Biochemist: The target is a bacterial toxin of the death-on-curing family, from a type II toxin-antitoxin system: MRLIYFTSDYAIKIHDKIIEISGGREGIKDFGNIDSPLHHIQNDDYYPTFEEKLTHLIFSFNKFHAFNDGNKRTSIAMGAFFLEVNGLEPEFDY

The starting binder is a nanobody, numbered sequentially rather than by an antibody scheme: EVQLLESGGGEVQPGGSLRLSCAASGFTVSDYYMSWYRQAPGKQREWVSVILPSGKTYYAESVKGRFTISRDNAKNTLYLQMSSLRAEDTAVYYCAKHKVIDDRGPYSYWGQGTLVTVKP

Computed backbone of the complex, before any changes:
């Protein structure tokens, strides 16, 4: 199954919407911390399963301070959207 | 084969302006996310600005409103127009090509840098 991955531009749009709705300081702190994890999760040698990709996506956006504010909120939203656009549920069908 | 050559650095007074250039070869600048970074002595490298293939731009808060990233696709060259310069802008400025897909590193390709000194 081919997964749908986010561009850096889409990740920035998600973040900007979160700040607009729920407040906080705008802006990007380090673009490389947006771009790098989005490319890394596409590498099946390092992240072979969807769950591993999802975990790294959420962790990276939570911890690497890509944005001035809203990093935790953005990481959660991105995880949820990554599941949704790929037609997957959080409880995992084994 | 990918090369990035920064130029345009120099000394400037506070409030002054400079335009940095990054001549690129081995790839088409408009196909990639292209950034400027800077590194002051004794500090970690800091992201400054990015331009996307679409032409959309983003800036670090510390430079927003003072710096403008742009490109000239015919010359395959990235620019950083700096205005209202402050002492804290003193740094070596680097042009960076962001990776699309493949390696793990944050960036595969950097220029050698150009020094900007804002005298007090």
């Amino acid at each position: 199954m081919r997964l749908i991955y986010f561009t850096s531009d889409y990740a920035i749009k998600i973040h900007d919407k979160i700040i607009e709705i729920s407040g906080g300081r705008e802006g990007i702190k380090d673009f490389g911390n947006i771009d790098s994890p989005l490319h890394h999760i596409q590498n099946d040698d390092y992240y072979p399963t969807f769950e591993e990709k999802l975990t790294h996506l959420i962790f990276s956006f939570n911890k690497f301070h890509a944005f001035n504010d809203g990093n935790k909120r953005t990481s959660i939203a991105m995880g949820a959207f990554f599941l949704e656009v790929n037609g997957l549920e959080p409880e995992f069908d084994y | 084969e990918v090369q990035l050559l920064e130029s345009g650095g120099g000394e400037v007074q506070p409030g002054g302006s400079l335009r940095l250039s990054c001549a690129a070869s081995g790839f088409t600048v408009s196909d990639y996310y292209m950034s400027w970074y800077r590194q002051a002595p004794g500090k970690q490298r800091e992201w400054v600005s990015v331009i996307l293939p679409s032409g959309k731009t983003y800036y670090a808060e510390s430079v927003k409103g003072r710096f403008t990233i742009s490109r000239d696709n015919a010359k395959n060259t990235l620019y950083l127009q700096m205005s209202s310069l402050r002492a804290e802008d003193t740094a070596v400025y680097y042009c960076a090509k962001h990776k699309v897909i493949d390696d793990r590193g944050p960036y595969s390709y950097w220029g050698q840098g150009t020094l900007v000194t804002v005298k007090p």

Where do they meet?

Structural biologist: On a helical face of the target and an adjoining loop. Binder Tyr33, Trp47, Val50 and His98 surround target Phe31, while framework Tyr37 hydrogen-bonds to target Asp30 and the Gly32 backbone. All structures and binding changes here are computed, and none is confirmed by measurement.

Biochemist: In the binder's CDR3, Val100 grazes target His39 and Tyr107 rests on target Gly32. How do you rate Val100Gly + Tyr107Val?

Structural biologist: Very harmful, the predictions say. No reliable binding arrangement emerges. A looser loop or lost aromatic packing could be responsible, but the mutations aren't separated.

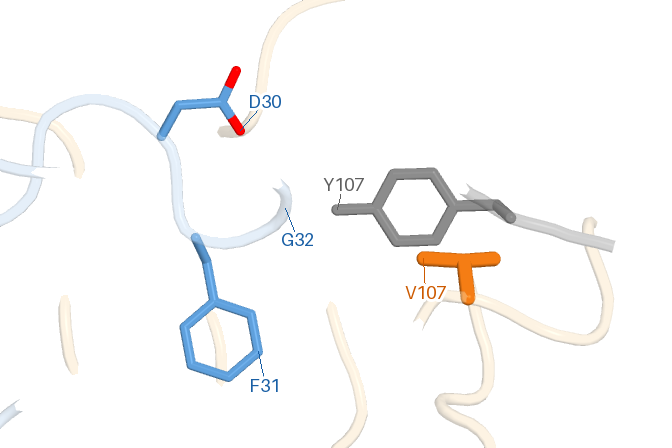
Tyr107Val near target Asp30, Phe31 and Gly32, with the old side chain gray, the new one orange and target residues blue. In every panel, a dashed line is a polar contact in that particular model; the text counts only contacts that most of the models share.

Biochemist: CDR2's Leu52 lies against target Asp9, and CDR3's Gly105 brushes target His40. Would Leu52Lys + Gly105Ala bind less well than the start?

Structural biologist: Yes, far less well in the model, which cannot place it with confidence. Lysine near aspartate evidently doesn't guarantee a useful salt bridge, though either mutation could be the problem.

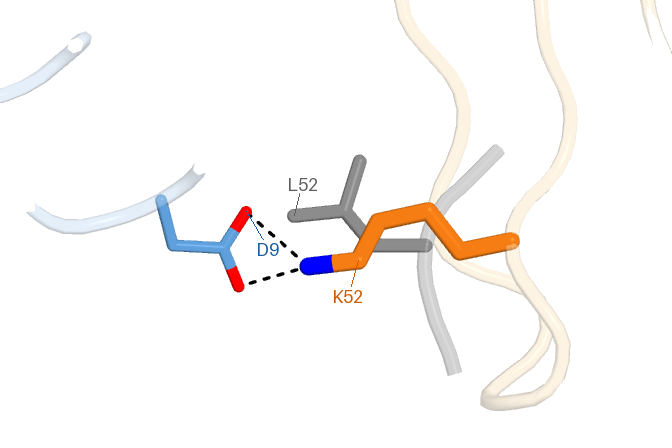
Leu52Lys beside target Asp9.

Biochemist: CDR3's His98 contacts target Phe31. Does His98Tyr strengthen or weaken binding?

Structural biologist: It is predicted to weaken it greatly, leaving no convincing complex. The larger ring may be hard to accommodate in this version of the loop.

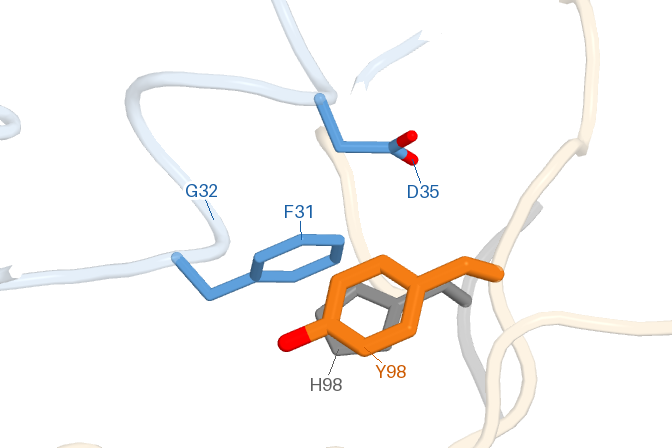
His98Tyr near target Phe31, Gly32 and Asp35.

Biochemist: CDR3's Arg104 leans on target Tyr46. Would His98Tyr + Arg104Val be a step backward?

Structural biologist: No, predicted binding stands about still, so the start remains the current lead. Tyr98 meets target Phe31, Gly32 and Asp35, while Val104 has no lasting contact. Replacing arginine seems to make the tyrosine tolerable, though the contacts don't show how.

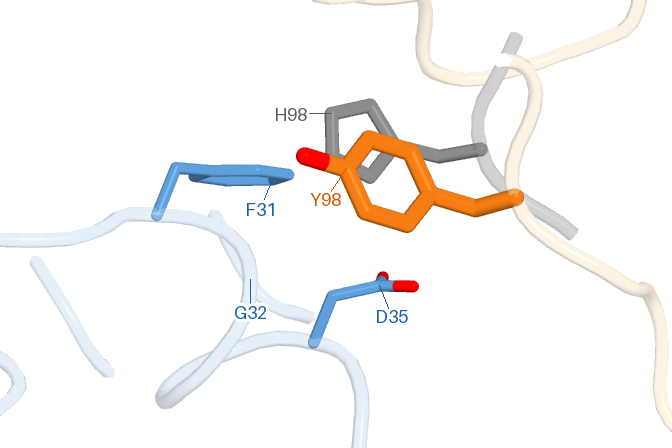
His98Tyr in the paired candidate, with target Phe31, Gly32 and Asp35.

Biochemist: Does Tyr107Ile, replacing the ring over target Gly32, push affinity up or down?

Structural biologist: Down, by prediction, and its placement becomes uncertain. A branched side chain may fit against glycine less well than a flat ring.

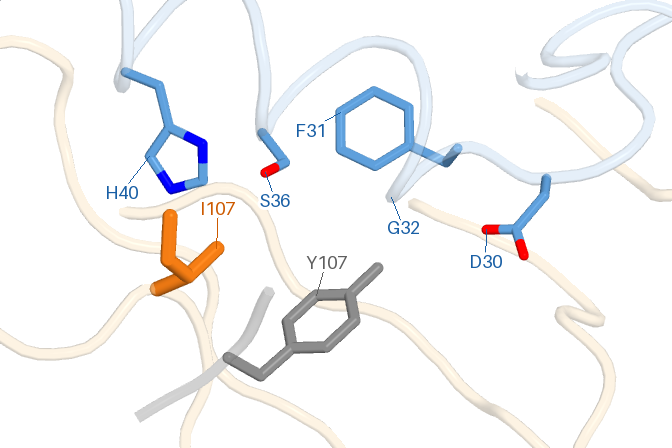
Tyr107Ile laid onto the earlier design's pose, near target Gly32, Ser36 and His40.

Biochemist: Suppose I order Leu52Phe + Tyr107Asp, changing the residues against target Asp9 and Gly32. Better or worse?

Structural biologist: Predicted binding improves, and this becomes the current lead. Phe52 reaches target Asp9, Ile12 and Phe31. Asp107 has no steady partner, and binder Tyr58 loses its hydrogen bond to target Asp9. Broader hydrophobic packing plausibly helps, but neither mutation is isolated.

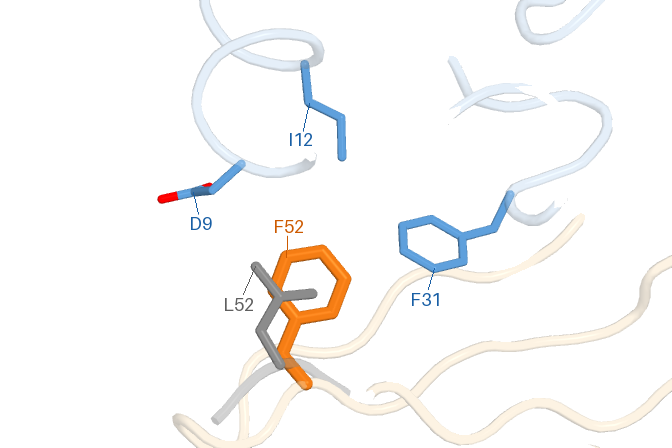
Leu52Phe with target Asp9, Ile12 and Phe31.

Biochemist: In that lead, neither Arg104 nor Gly105 keeps in touch with the target. Your rating of Arg104Ser + Gly105Asp?

Structural biologist: Harmful to computed binding. Neither replacement engages the target either, so contacts don't explain it. Loop shape or added negative charge might matter.

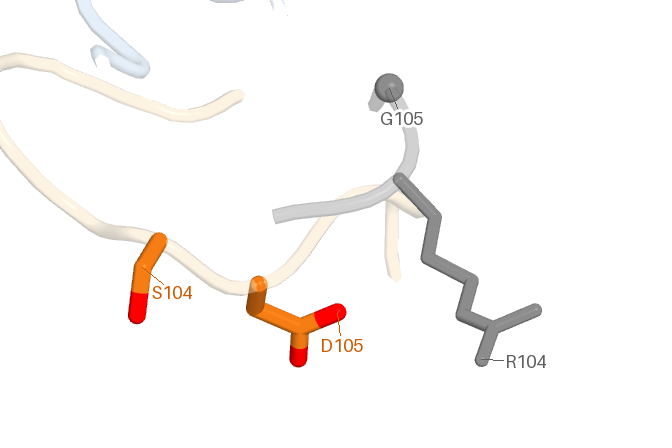
Arg104Ser + Gly105Asp, with the old binder laid onto the new pose and no target residue close enough to draw.

Biochemist: Would Phe52His, changing the ring against target Asp9, Ile12 and Phe31, bind less well than the current lead?

Structural biologist: Yes, the predicted loss is large, with no dependable pose. Histidine is smaller and more polar, probably a poor match for that partly hydrophobic patch.

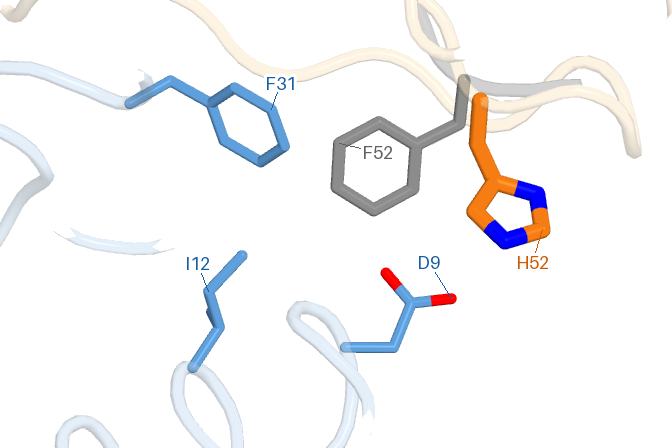
Phe52His with target Asp9, Ile12 and Phe31.

Biochemist: Ser108, in CDR3, has no stable target contact. Does Ser108Ile strengthen or weaken binding?

Structural biologist: It is predicted to strengthen it, and joins the current lead. Ile108 only skims target Gly32. However, the backbones of binder Val100 and Ile101 gain hydrogen bonds to target His39, and Tyr37 settles against target Asp30, although Trp47 loses target Lys29. The benefit may come indirectly, from repositioning CDR3.

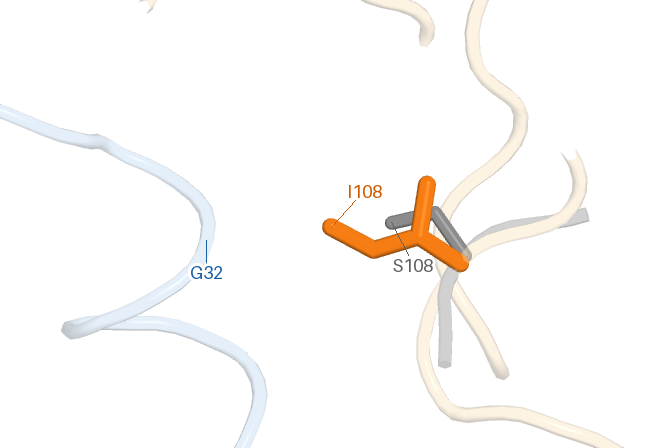
Ser108Ile beside target Gly32.

Biochemist: Besides those backbone bonds, Ile101 presses against target His39 and Gln42. Would Val100Thr + Ile101Gly be a step backward?

Structural biologist: No, a predicted step forward, and both mutations are kept. Those contacts go, Gly101 has no regular partner, and Thr100 hydrogen-bonds to target Asp35. A hydroxyl suits that carboxylate, and glycine may let the loop adjust, but their shares are unknown.

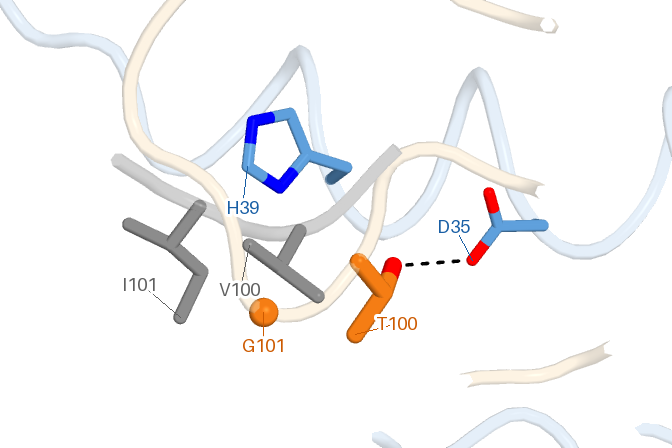
Val100Thr + Ile101Gly near target Asp35 and His39, with the old binder laid onto the new pose.

Biochemist: His98 still meets target Phe31, and CDR3's Asp102 grazes target His39. Does His98Met + Asp102Tyr move affinity up or down?

Structural biologist: Down, in the model. Met98 touches target Phe31 and Asp35, and Tyr102 just reaches target Asn43. Methionine may suit the acidic neighbor less than histidine does, though the loss could come from either mutation.

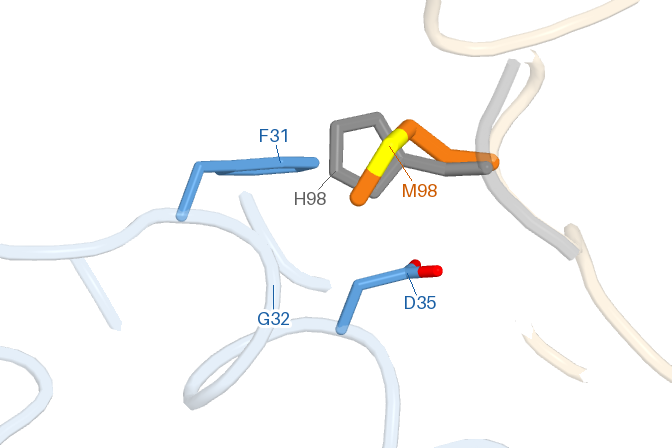
His98Met with target Phe31, Gly32 and Asp35.

Biochemist: CDR1's Tyr33 now spans target Ser8, Phe31 and Asp35. If I order Tyr33Val, should I expect better or worse binding?

Structural biologist: Expect much worse. Valine retains only target Phe31, probably because it is too short. Elsewhere, Phe52 gains target Ser8 and His98 hydrogen-bonds to target Asp35, but Tyr37 loses its packing against target Asp30, and binder Lys56 its salt bridge to target Asp9.

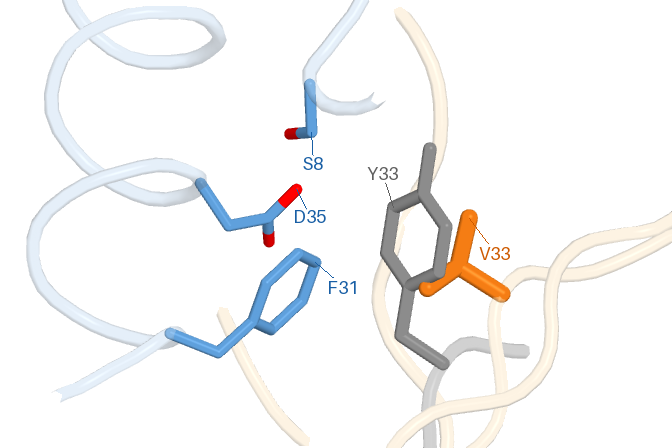
Tyr33Val with target Ser8, Phe31 and Asp35.

Biochemist: How do you rate Tyr33Leu, at that same spot?

Structural biologist: Very harmful, as predicted here, with no trustworthy docking arrangement. Hydrophobic bulk apparently cannot substitute for a flat aromatic face.

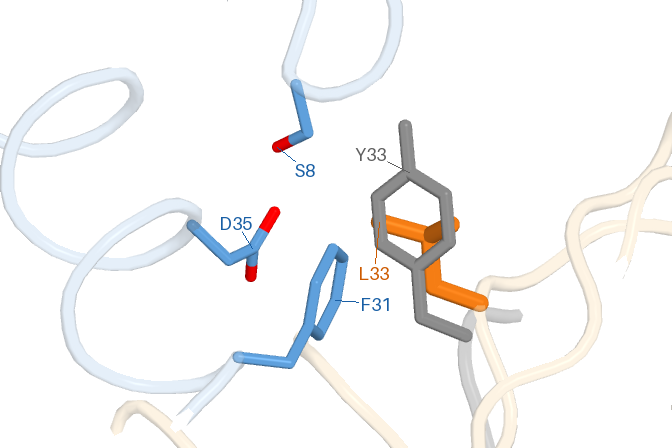
Tyr33Leu with target Ser8, Phe31 and Asp35.

Biochemist: In the current lead, Phe52 contacts target Asp9 and Phe31, and Asp107 now hydrogen-bonds to target His40. Would Phe52Leu + Asp107Val bind less well?

Structural biologist: Yes, computed binding falls sharply. Leu52 keeps only target Asp9, Val107 sits against target Ser36 and His40 without the hydrogen bond, and Tyr37 loses packing against target Asp30. Both the missing ring and the missing polar bond may contribute.

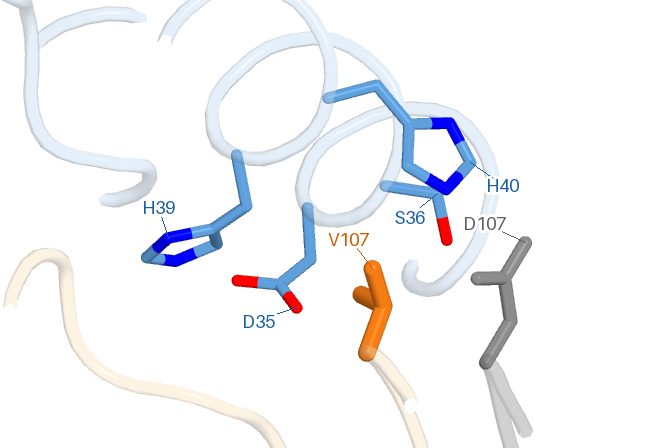
Asp107Val with target Asp35, Ser36, His39 and His40.

Biochemist: Tyr33Phe removes the hydroxyl from the ring over target Ser8, Phe31 and Asp35. Stronger or weaker?

Structural biologist: Predicted weaker, though less drastically than with valine or leucine. Phenylalanine keeps the same neighbors, which suggests that the ring does much of the work and the hydroxyl adds something in these polar surroundings.

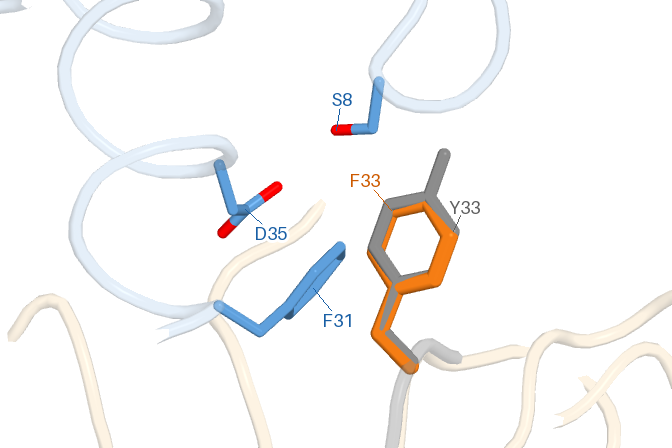
Tyr33Phe with target Ser8, Phe31 and Asp35.

Biochemist: CDR2's Tyr58 covers target Ile12 and Ile28. Is Tyr58Leu a step backward?

Structural biologist: Yes, modelled binding worsens. Leucine scarcely reaches either isoleucine, and new contact between binder Asp107 and target Ser36 apparently doesn't compensate.

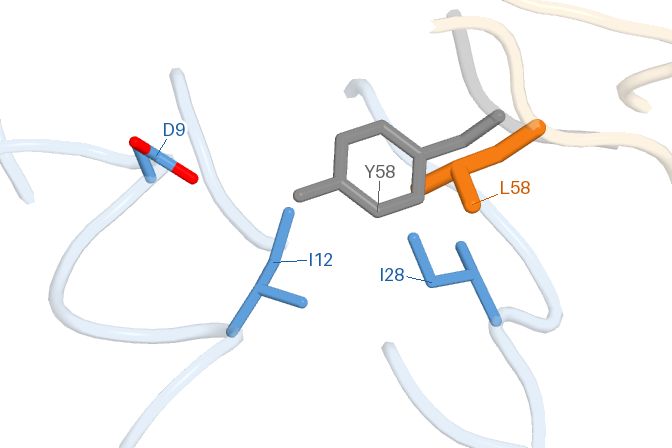
Tyr58Leu with target Asp9, Ile12 and Ile28.

Biochemist: Which candidate ranks best overall?

Structural biologist: The one carrying Leu52Phe + Val100Thr + Ile101Gly + Tyr107Asp + Ser108Ile. It has a confidently modelled interface and is predicted to bind far better than the start: EVQLLESGGGEVQPGGSLRLSCAASGFTVSDYYMSWYRQAPGKQREWVSVIFPSGKTYYAESVKGRFTISRDNAKNTLYLQMSSLRAEDTAVYYCAKHKTGDDRGPDIYWGQGTLVTVKP

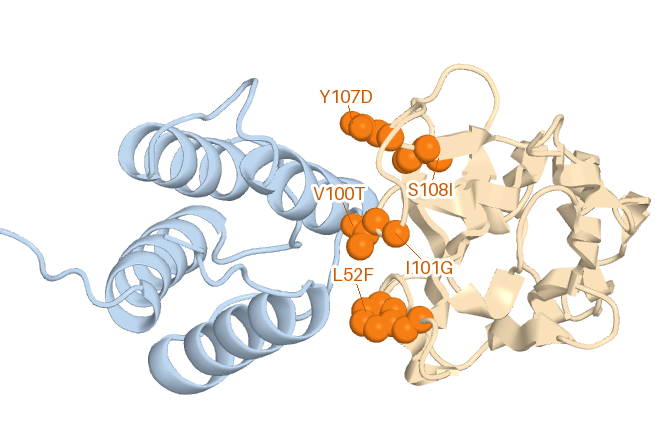
The whole final complex, with the target pale blue, the binder pale orange and side chains that differ from the start as orange spheres.

Biochemist: What does this target want from a binder?

Structural biologist: The predictions favor a largely aromatic cradle for target Phe31, built from Tyr33, Trp47, Val50, Phe52 and His98, with Tyr58 covering the target's nearby isoleucines. Around it they favor polar partners: Tyr37 for target Asp30, Lys56 for target Asp9, Thr100 for target Asp35 and Asp107 for target His40. The case for binder positions 37, 47, 50 and 56 rests on contacts alone. Ile108, and Gly101 alongside Thr100, may help shape CDR3.

They disfavor aliphatic replacements at binder positions 33 and 58, removing Tyr33's hydroxyl, and histidine at 52. Candidates with valine or isoleucine at 107 all fare worse, and none that replaces His98 improves on its lead.